Nanobody mutations against a phage gp6-like head-tail connector protein

Target, a bacterial phage gp6-like head-tail connector protein: MDELLKEFKARMKIYHSSEDDNLKMILAASKEEIQSLVGMFDLTEYPRGKELIFERGRYAYNDQLEYFYPNFQESILNISIDLMSAGEDNGN

Starting nanobody, numbered sequentially along the chain: EVQLQESGGGLVQAGGSLRLSCAASGSLSGYSLMGWYRQAPGKQREVVAVIVSGIGAKYVDSVKGRFTISRDNAKNTVYLQMNSLKPEDTAVYYCNVIPLGGRSAREWGKGTLVTVSS

Computed backbone of the complex, before any changes:
């Protein structure tokens, strides 16, 4: 979480810590929601999935969350089908 | 623990249609991501279609426009409607689900054989 928060703040250009608790809550909710939709993935190994977590986080921070899902519908579906293909290759 | 059973396969002529069913032993409400796969003789199992709850469905290019995945939560069943079938669609078809918080597609059913004759 701390590394994820650091990266998110850098992308958002937030250089203070006064909102860190709120940003952590946003990121945790975003990670949980995205992975519930597309499946679990390693954030270091699947940058497209991490980008989706960050984009949902950005929309939530800016009070625009209702626009995230229509705007990212295709990205969510593309990631879902790719992860299901990768899951097969890993097997048991 | 959910068990999955595929049905609806058979022998069909090219251009024909089949509807596959994937019946779950319990509620599918805990599963957002579901999909159909197929395995042709001598090939690796490949994803065919996915459905993401509340979001939509996505298909591989080789079946886009011909296959439709759907979900009936009341019947705990996922369907694959296959239209305009081609001999290259011949395979054993499997369904699977991804549990919330998990990524495993390890609960394979027995599959259902689809044979498309020319």
């Amino acid at each position: 979480m701390d590394e994820l928060l650091k990266e998110f703040k850098a992308r958002m250009k937030i250089y203070h810590s006064s909102e860190d608790d709120n940003l952590k809550m946003i990121l945790a909710a975003s990670k949980e929601e995205i992975q519930s939709l597309v499946g679990m993935f390693d954030l270091t190994e699947y940058p497209r999935g991490k980008e989706l977590i960050f984009e949902r986080g950005r929309y939530a921070y800016n009070d625009q969350l209702e626009y995230f899902y229509p705007n990212f519908q295709e990205s969510i579906l593309n990631i879902s089908i790719d992860l299901m293909s990768a899951g097969e290759d890993n097997g048991n | 623990e959910v068990q999955l059973q595929e049905s609806g396969g058979g022998l069909v002529q090219a251009g024909g249609s089949l509807r596959l069913s994937c019946a779950a032993s319990g509620s599918l409400s805990g599963y957002s991501l579901m999909g159909w796969y197929r395995q042709a003789p001598g090939k690796q199992r490949e994803v065919v279609a996915v459905i993401v709850s509340g979001i939509g469905a996505k298909y591989v290019d080789s079946v886009k426009g011909r296959f439709t995945i759907s979900r009936d939560n009341a019947k705990n069943t996922v369907y694959l409607q296959m239209n305009s079938l081609k001999p290259e669609d011949t395979a054993v078809y499997y369904c699977n689900v991804i549990p919330l918080g998990g990524r495993s597609a390890r609960e394979w059913g027995k599959g259902t054989l689809v044979t498309v004759s020319s």

All structures and outcomes here were computed from predicted complexes, not measured.

Trial 1. p.Val50Ile + p.Gly56Asp + p.Tyr59Trp + p.Gly101Arg. In CDR2, Val50 lay against target Ile81 and Met84, while Gly56 and Tyr59 grazed target Leu77 and Ile81, respectively. Gly101 in CDR3 brushed target Met40. The variant was predicted to bind far worse, and the starting sequence remained the working design. No reliable pose emerged. Every replacement was larger, suggesting crowding, though no single mutation could be blamed.

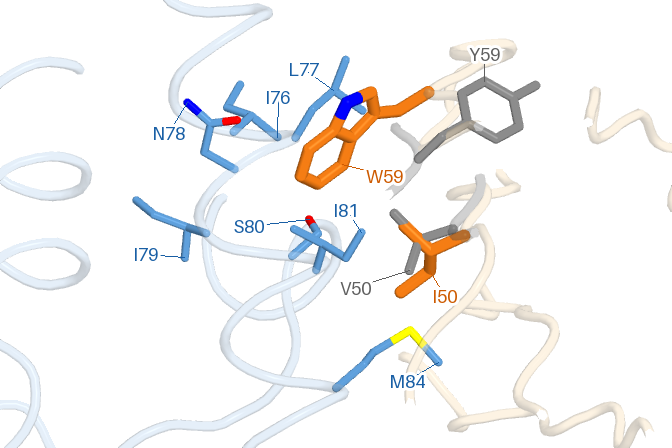
p.Val50Ile and p.Tyr59Trp overlaid on the earlier pose near target Ile81 and Met84, with old side chains gray, new ones orange and target residues blue. Here and below, any dashes link polar atoms that lie close in one sampled model; only those that persist from model to model count as bonds in the text.

Trial 2. p.Leu33Tyr + p.Gly35Asn + p.Arg103Leu. Leu33 in CDR1 rested on target Val38 and Met84, nearby Gly35 skimmed that methionine, and Arg103 in CDR3 met target Met40. A large predicted loss ruled out the set. The complex could not be modelled confidently; the added CDR1 bulk may have fitted poorly around target Met84.

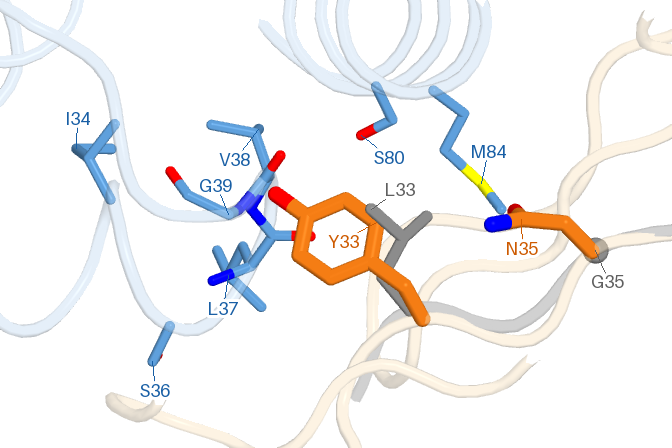
p.Leu33Tyr and p.Gly35Asn overlaid on the earlier pose near target Val38 and Met84.

Trial 3. p.Arg103Gly. This removed the side chain lying against target Met40. Predicted binding was about the same, and arginine stayed. Gly103 made no lasting contact, and both Ser32's hydrogen bond and Leu100's packing with target Ser36 disappeared. These contacts apparently contributed little.

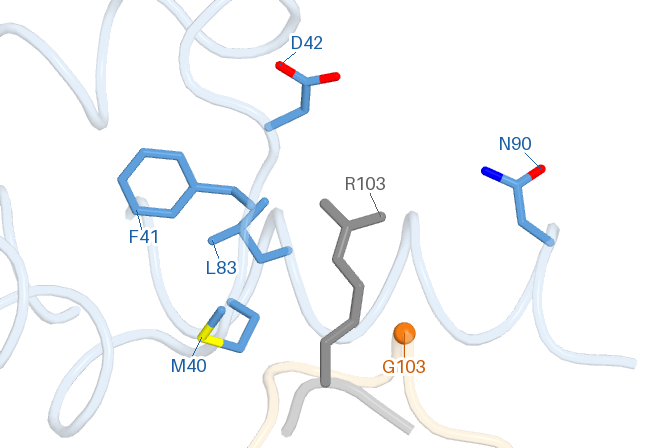
p.Arg103Gly with target Met40 and Phe41.

Trial 4. p.Ser104Asn. Ser104 in CDR3 had no regular partner on the target. The prediction was essentially unchanged, so the mutation was not adopted. Asparagine also stayed clear of the target, probably making this a simple exchange of exposed polar groups.

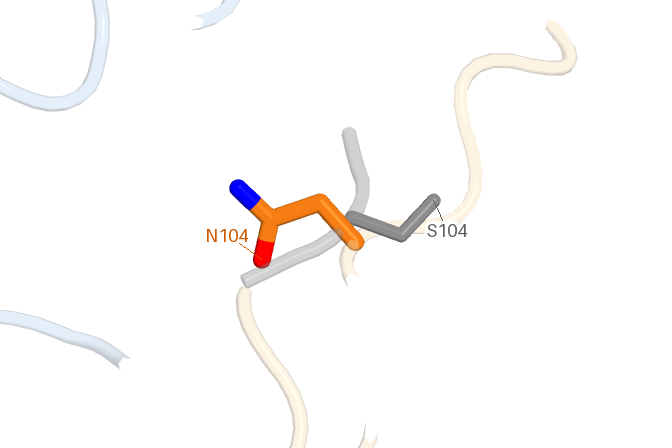
p.Ser104Asn, with no target residue close enough to draw.

Trial 5. p.Leu100Pro. Leu100 in CDR3 leaned on target Ser36. The variant was predicted to bind better and became the working design. The contacts did not explain this: Pro100 had no stable partner, and Ser32 lost its hydrogen bond to the target Ser36 backbone. Proline restricts backbone motion and may have favored a useful loop shape.

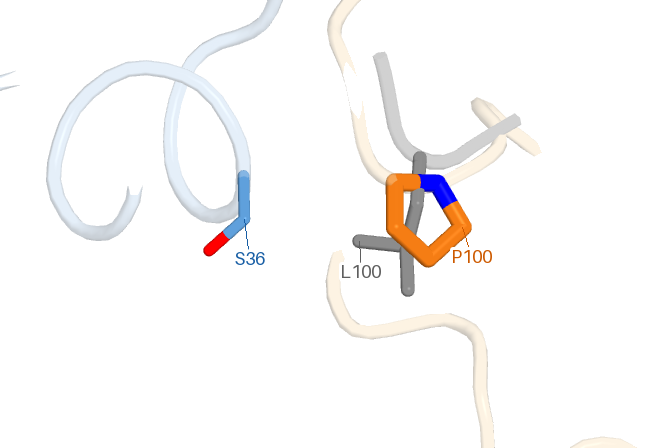
p.Leu100Pro beside target Ser36.

Trial 6. p.Ser32Arg + p.Leu33Phe + p.Ser53Thr + p.Gly101Leu. Ser32 in CDR1 lightly touched target Ser36 and Leu37, and Leu33 covered target Val38 and Met84. Ser53 in CDR2 grazed target Leu37, as Gly101 did target Met40. The combination gave a predicted loss and was dropped. Arg32 formed a salt bridge with target Glu33, and Phe33 lay against target Ser80 and Met84, while Thr53 and Leu101 made little or no contact. Val50 lost target Met84 and framework Tyr37 lost target Glu88, so the aromatic ring may have disturbed neighboring packing.

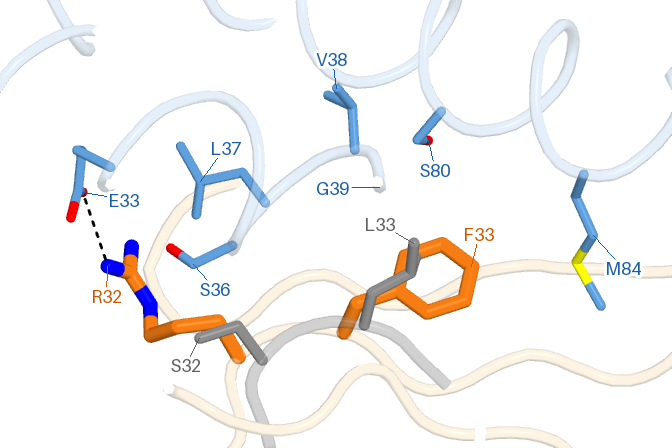
p.Leu33Phe and p.Ser32Arg with target Glu33, Leu37, Ser80 and Met84.

Trial 7. p.Gly56Leu. Gly56 sat at the edge of target Leu77. Predicted binding was far worse, leaving the working design as it was. No dependable pose was found. With only one mutation, the loss pointed to position 56 itself, which may lack room for a side chain or need a backbone conformation that glycine adopts most easily.

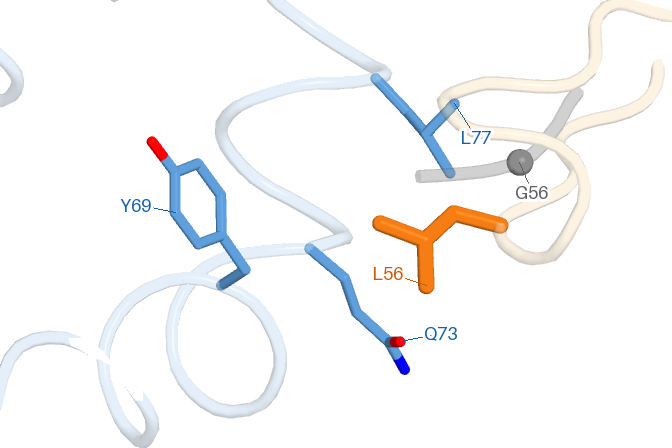
p.Gly56Leu near target Tyr69, Gln73 and Leu77.

Trial 8. p.Val52Leu + p.Gly56Val + p.Ile98Phe + p.Gly101Ser. Val52 in CDR2 nestled against target Leu37 and Leu77, and Ile98 in CDR3 against target Met84. Gly56 and Gly101 had only glancing contact with target Leu77 and Met40, respectively. This set was discarded after a large predicted loss. Its placement on the target was uncertain. Given trial 7, replacing Gly56 could have been enough, although the other mutations may have contributed.

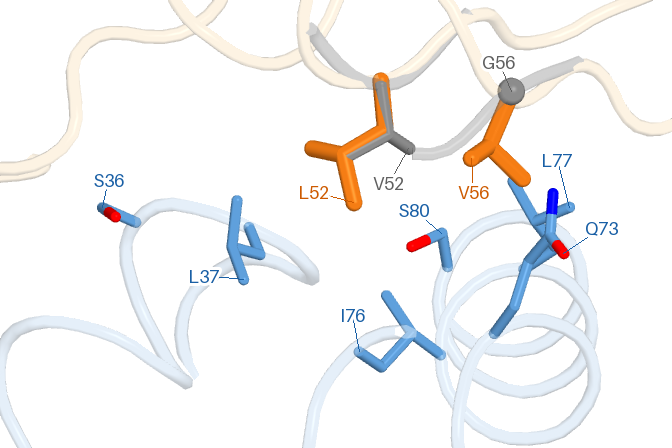
p.Val52Leu and p.Gly56Val overlaid on the earlier pose near target Leu37 and Leu77.

Trial 9. p.Leu33Glu. Leu33 made hydrophobic contact with target Val38 and Met84. The variant was predicted to bind worse and was set aside. The glutamate reached target Leu37 and hydrogen-bonded to target Ser80, while Tyr37 gained a hydrogen bond to the target Met84 backbone. Partly burying a negative charge among nonpolar residues probably cost more than these bonds returned.

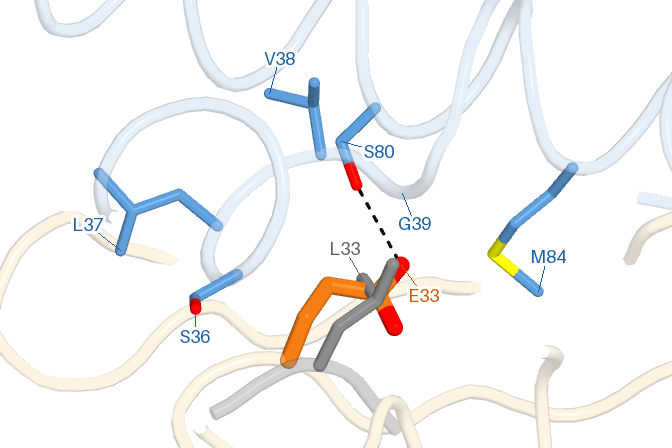
p.Leu33Glu among target Leu37, Val38, Ser80 and Met84.

Trial 10. p.Ser32Arg + p.Leu33Asn + p.Arg103Gly + p.Ser104Asn. Ser32 skimmed target Ser36 and Leu37, Leu33 rested on target Val38 and Met84, Arg103 now only brushed target Met40, and Ser104 was free. A predicted gain made this the working design. The pose shifted, with Arg32 forming a salt bridge to target Glu33 and Asn33 hydrogen-bonding to target Ser80 and the target Leu37 backbone. The Gly103 backbone bonded to target Gln35, Asn104 approached target Met40, and Tyr37, Val47 and Arg106 gained contacts with target Met84. Both CDR3 mutations had been neutral alone, making the CDR1 pair the likelier source, though it was not isolated. A small, uncharged amide plausibly supplied hydrogen bonds without glutamate's burial cost or an aromatic ring's bulk.

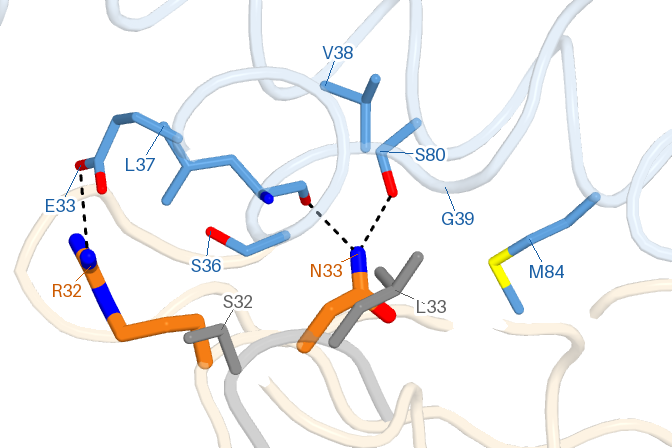
p.Leu33Asn and p.Ser32Arg with target Glu33, Leu37 and Ser80.

Trial 11. p.Val50Lys + p.Lys58Gly + p.Arg106Phe. Val50 touched target Met84, and Arg106 in CDR3 touched target Met84 and Asp89. Lys58 in CDR2 lay along target Leu77 and Ile81, with a salt bridge to target Glu74 and a hydrogen bond to target Asn78. The result was a predicted loss, and none was kept. In a shifted pose, Lys50 met target Ile81, Gly58 retained only faint contact, and Phe106 disengaged. Losing Lys58's polar bonds and placing a charge on a hydrophobic patch were both plausible causes.

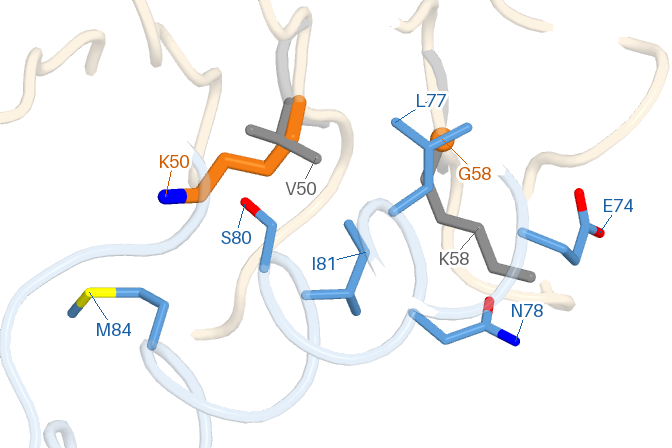
p.Lys58Gly and p.Val50Lys with target Glu74, Asn78, Ile81 and Met84.

Trial 12. p.Val50Tyr + p.Gly101Asp + p.Asn104Ser. Val50 sat against target Met84, while Gly101 and Asn104 grazed target Glu32 and Met40, respectively. Predicted to bind far worse, the variant went no further. It yielded no trustworthy pose. Tyrosine may have overfilled the space at position 50, and Asp101 may have been repelled by target Glu32.

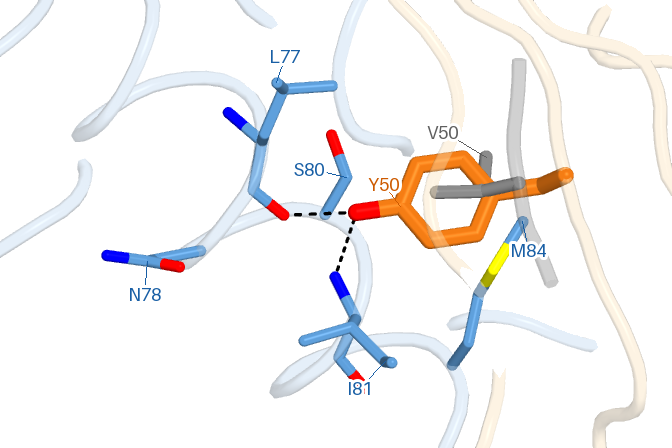
p.Val50Tyr near target Ser80, Ile81 and Met84.

Trial 13. p.Tyr59Phe + p.Ile98Val + p.Gly103Gln. Tyr59 brushed target Ile81, Ile98 skimmed target Gln35, Ser36, Val38 and Gly39, and the Gly103 backbone bonded to target Gln35. There was no appreciable predicted change, and the working design stood. Phe59 made no steady contact, Val98 settled against target Gly39, and Gln103 lost the hydrogen bond. A new bond from the Gly101 backbone to target Ser36 may have compensated.

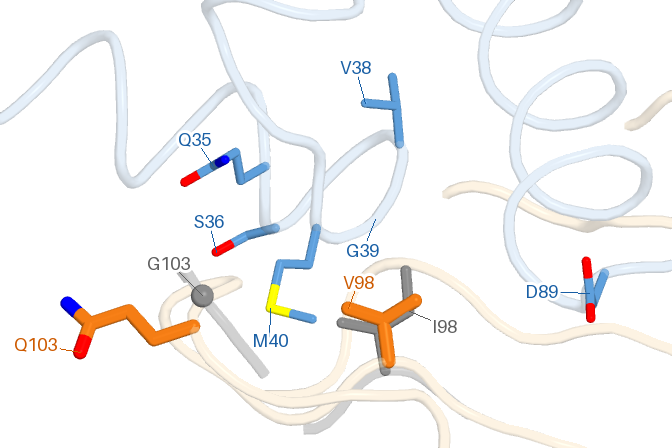
p.Ile98Val and p.Gly103Gln with target Gln35, Gly39 and Met40.

Trial 14. p.Tyr59Val + p.Ile98Leu + p.Pro99Val. Tyr59 again lay at the edge of target Ile81, Ile98 lightly touched the target stretch from Gln35 to Gly39, and Pro99 in CDR3 had no partner. The variant was predicted to bind better, and all three mutations were carried forward. Leu98 rested on target Gly39, but neither valine engaged the target. Arg32 gained a hydrogen bond to target Ser36, Ile55 reached target Leu37, and Val60 reached target Ile81, although Gly103 lost its bond to target Gln35. The benefit may have been largely indirect, through better seating of neighboring residues.

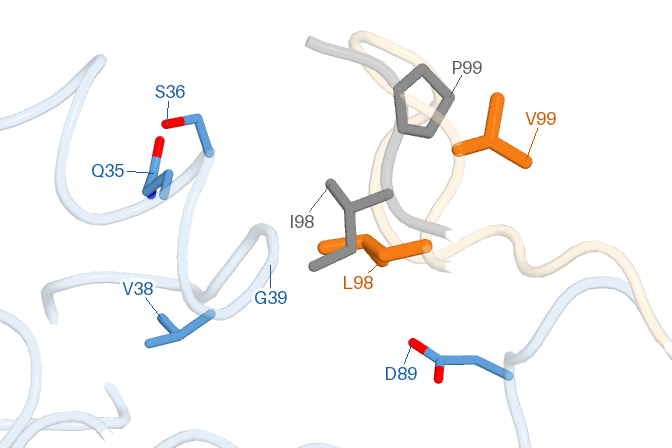
p.Ile98Leu and p.Pro99Val near target Val38 and Gly39.

Trial 15. p.Val50Leu. Val50 now fitted against target Ser80, Ile81 and Met84. The mutation brought a predicted loss, so valine was retained. Leucine touched the same residues, but Lys58 lost its packing against target Asn78. Even one extra carbon, with different branching, seemed to strain this site.

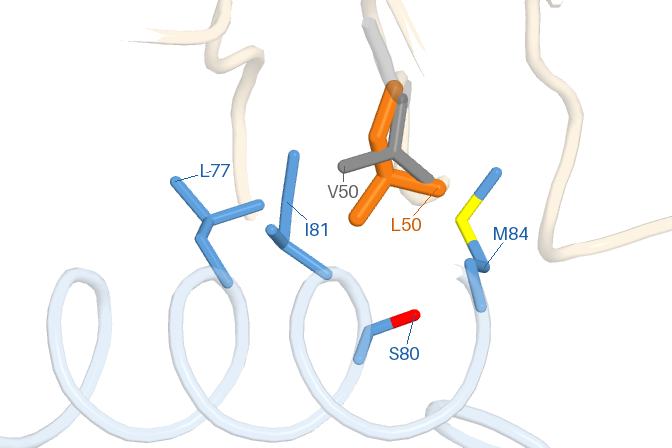
p.Val50Leu against target Ser80, Ile81 and Met84.

Trial 16. p.Val50Met + p.Val52Met + p.Arg106Ile. Val50 contacted target Ser80, Ile81 and Met84, Val52 contacted target Leu37 and Leu77, and Arg106 lay on target Met84. A large predicted loss followed, and the set was rejected. Met50 kept the same partners and Met52 added target Val38, Ile76 and Ser80, while Ile106 made only slight contact. Framework Val47 lost target Met84 and Ser85, and Val60 lost target Ile81, suggesting that the longer side chains propped the surfaces apart.

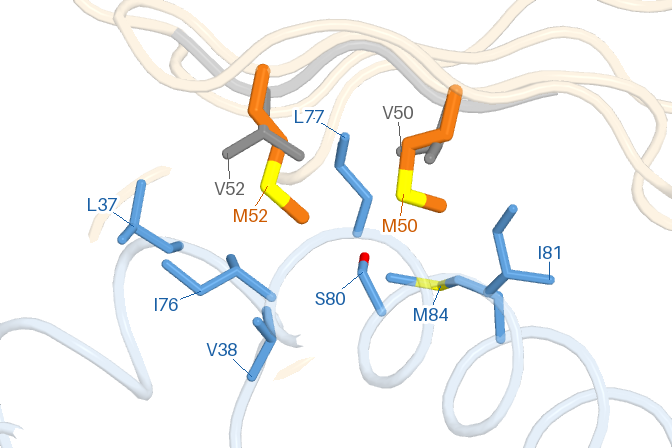
p.Val52Met and p.Val50Met with target Leu37, Leu77, Ile81 and Met84.

Trial 17. p.Val50Leu + p.Val52Trp + p.Ile55Val + p.Gly56Thr. Val50 and Val52 had the same partners as before. Ile55 in CDR2 touched target Leu37, Tyr69, Gln73, Ile76 and Leu77, with a backbone hydrogen bond to that glutamine, and Gly56 skimmed target Gln73 and Leu77. The variant was predicted to bind far worse and was not adopted. Trp52 hydrogen-bonded to target Ser80 and the target Leu37 backbone, and Thr56 to target Gln73. However, Val55 kept only target Leu37 and Tyr69, Leu50 moved to target Leu77, and Lys58 lost its bond to target Asn78. The new bonds apparently could not offset disrupted CDR2 packing.

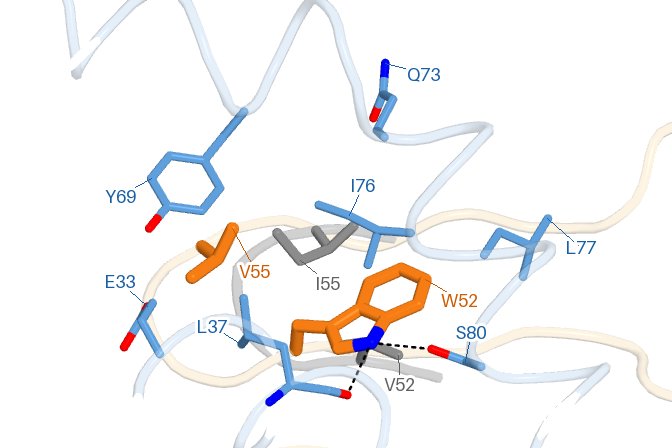
p.Val52Trp and p.Ile55Val with target Leu37, Tyr69, Leu77 and Ser80.

The best design came from trial 14 and carried p.Ser32Arg + p.Leu33Asn + p.Tyr59Val + p.Ile98Leu + p.Pro99Val + p.Leu100Pro + p.Arg103Gly + p.Ser104Asn. It had a confidently modelled interface and was predicted to bind far better than the start.

Final sequence: EVQLQESGGGLVQAGGSLRLSCAASGSLSGYRNMGWYRQAPGKQREVVAVIVSGIGAKVVDSVKGRFTISRDNAKNTVYLQMNSLKPEDTAVYYCNVLVPGGGNAREWGKGTLVTVSS

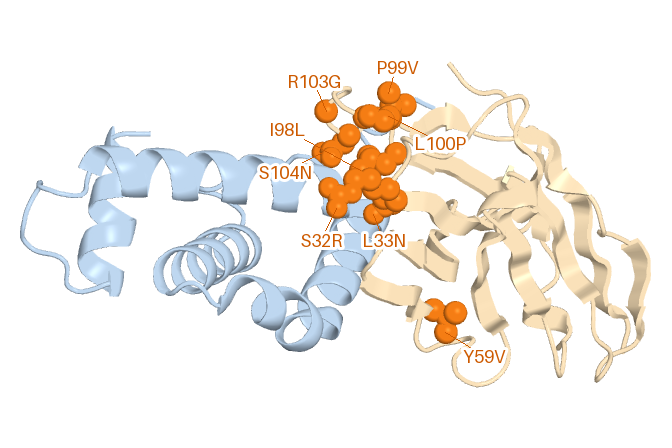
The final complex, with the target pale blue, the nanobody pale orange and mutated side chains as orange spheres.

Against this target, the predictions favored compact hydrophobic residues over the helical surface around target Leu37, Leu77, Ile81 and Met84. Nanobody Val50, Val52 and Ile55 covered it, supported by framework Tyr37, Val47 and Val60. They also favored well-matched polar partners: Arg32 for target Glu33, Lys58 for target Glu74 and Asn78, and neutral Asn33 for target Ser80 and the target Leu37 backbone. In CDR3, Pro100 helped without steady contact, while Leu98, Asn104 and Arg106 met target Gly39, Met40 and Met84, respectively.

The predictions disfavored replacing Gly56, enlarging Val50 or putting glutamate at nanobody position 33. Larger residues at 52, aromatics at 33 and removal of Lys58 also accompanied predicted losses, though only in combinations. Extra contacts were no advantage when they came with poorer packing nearby.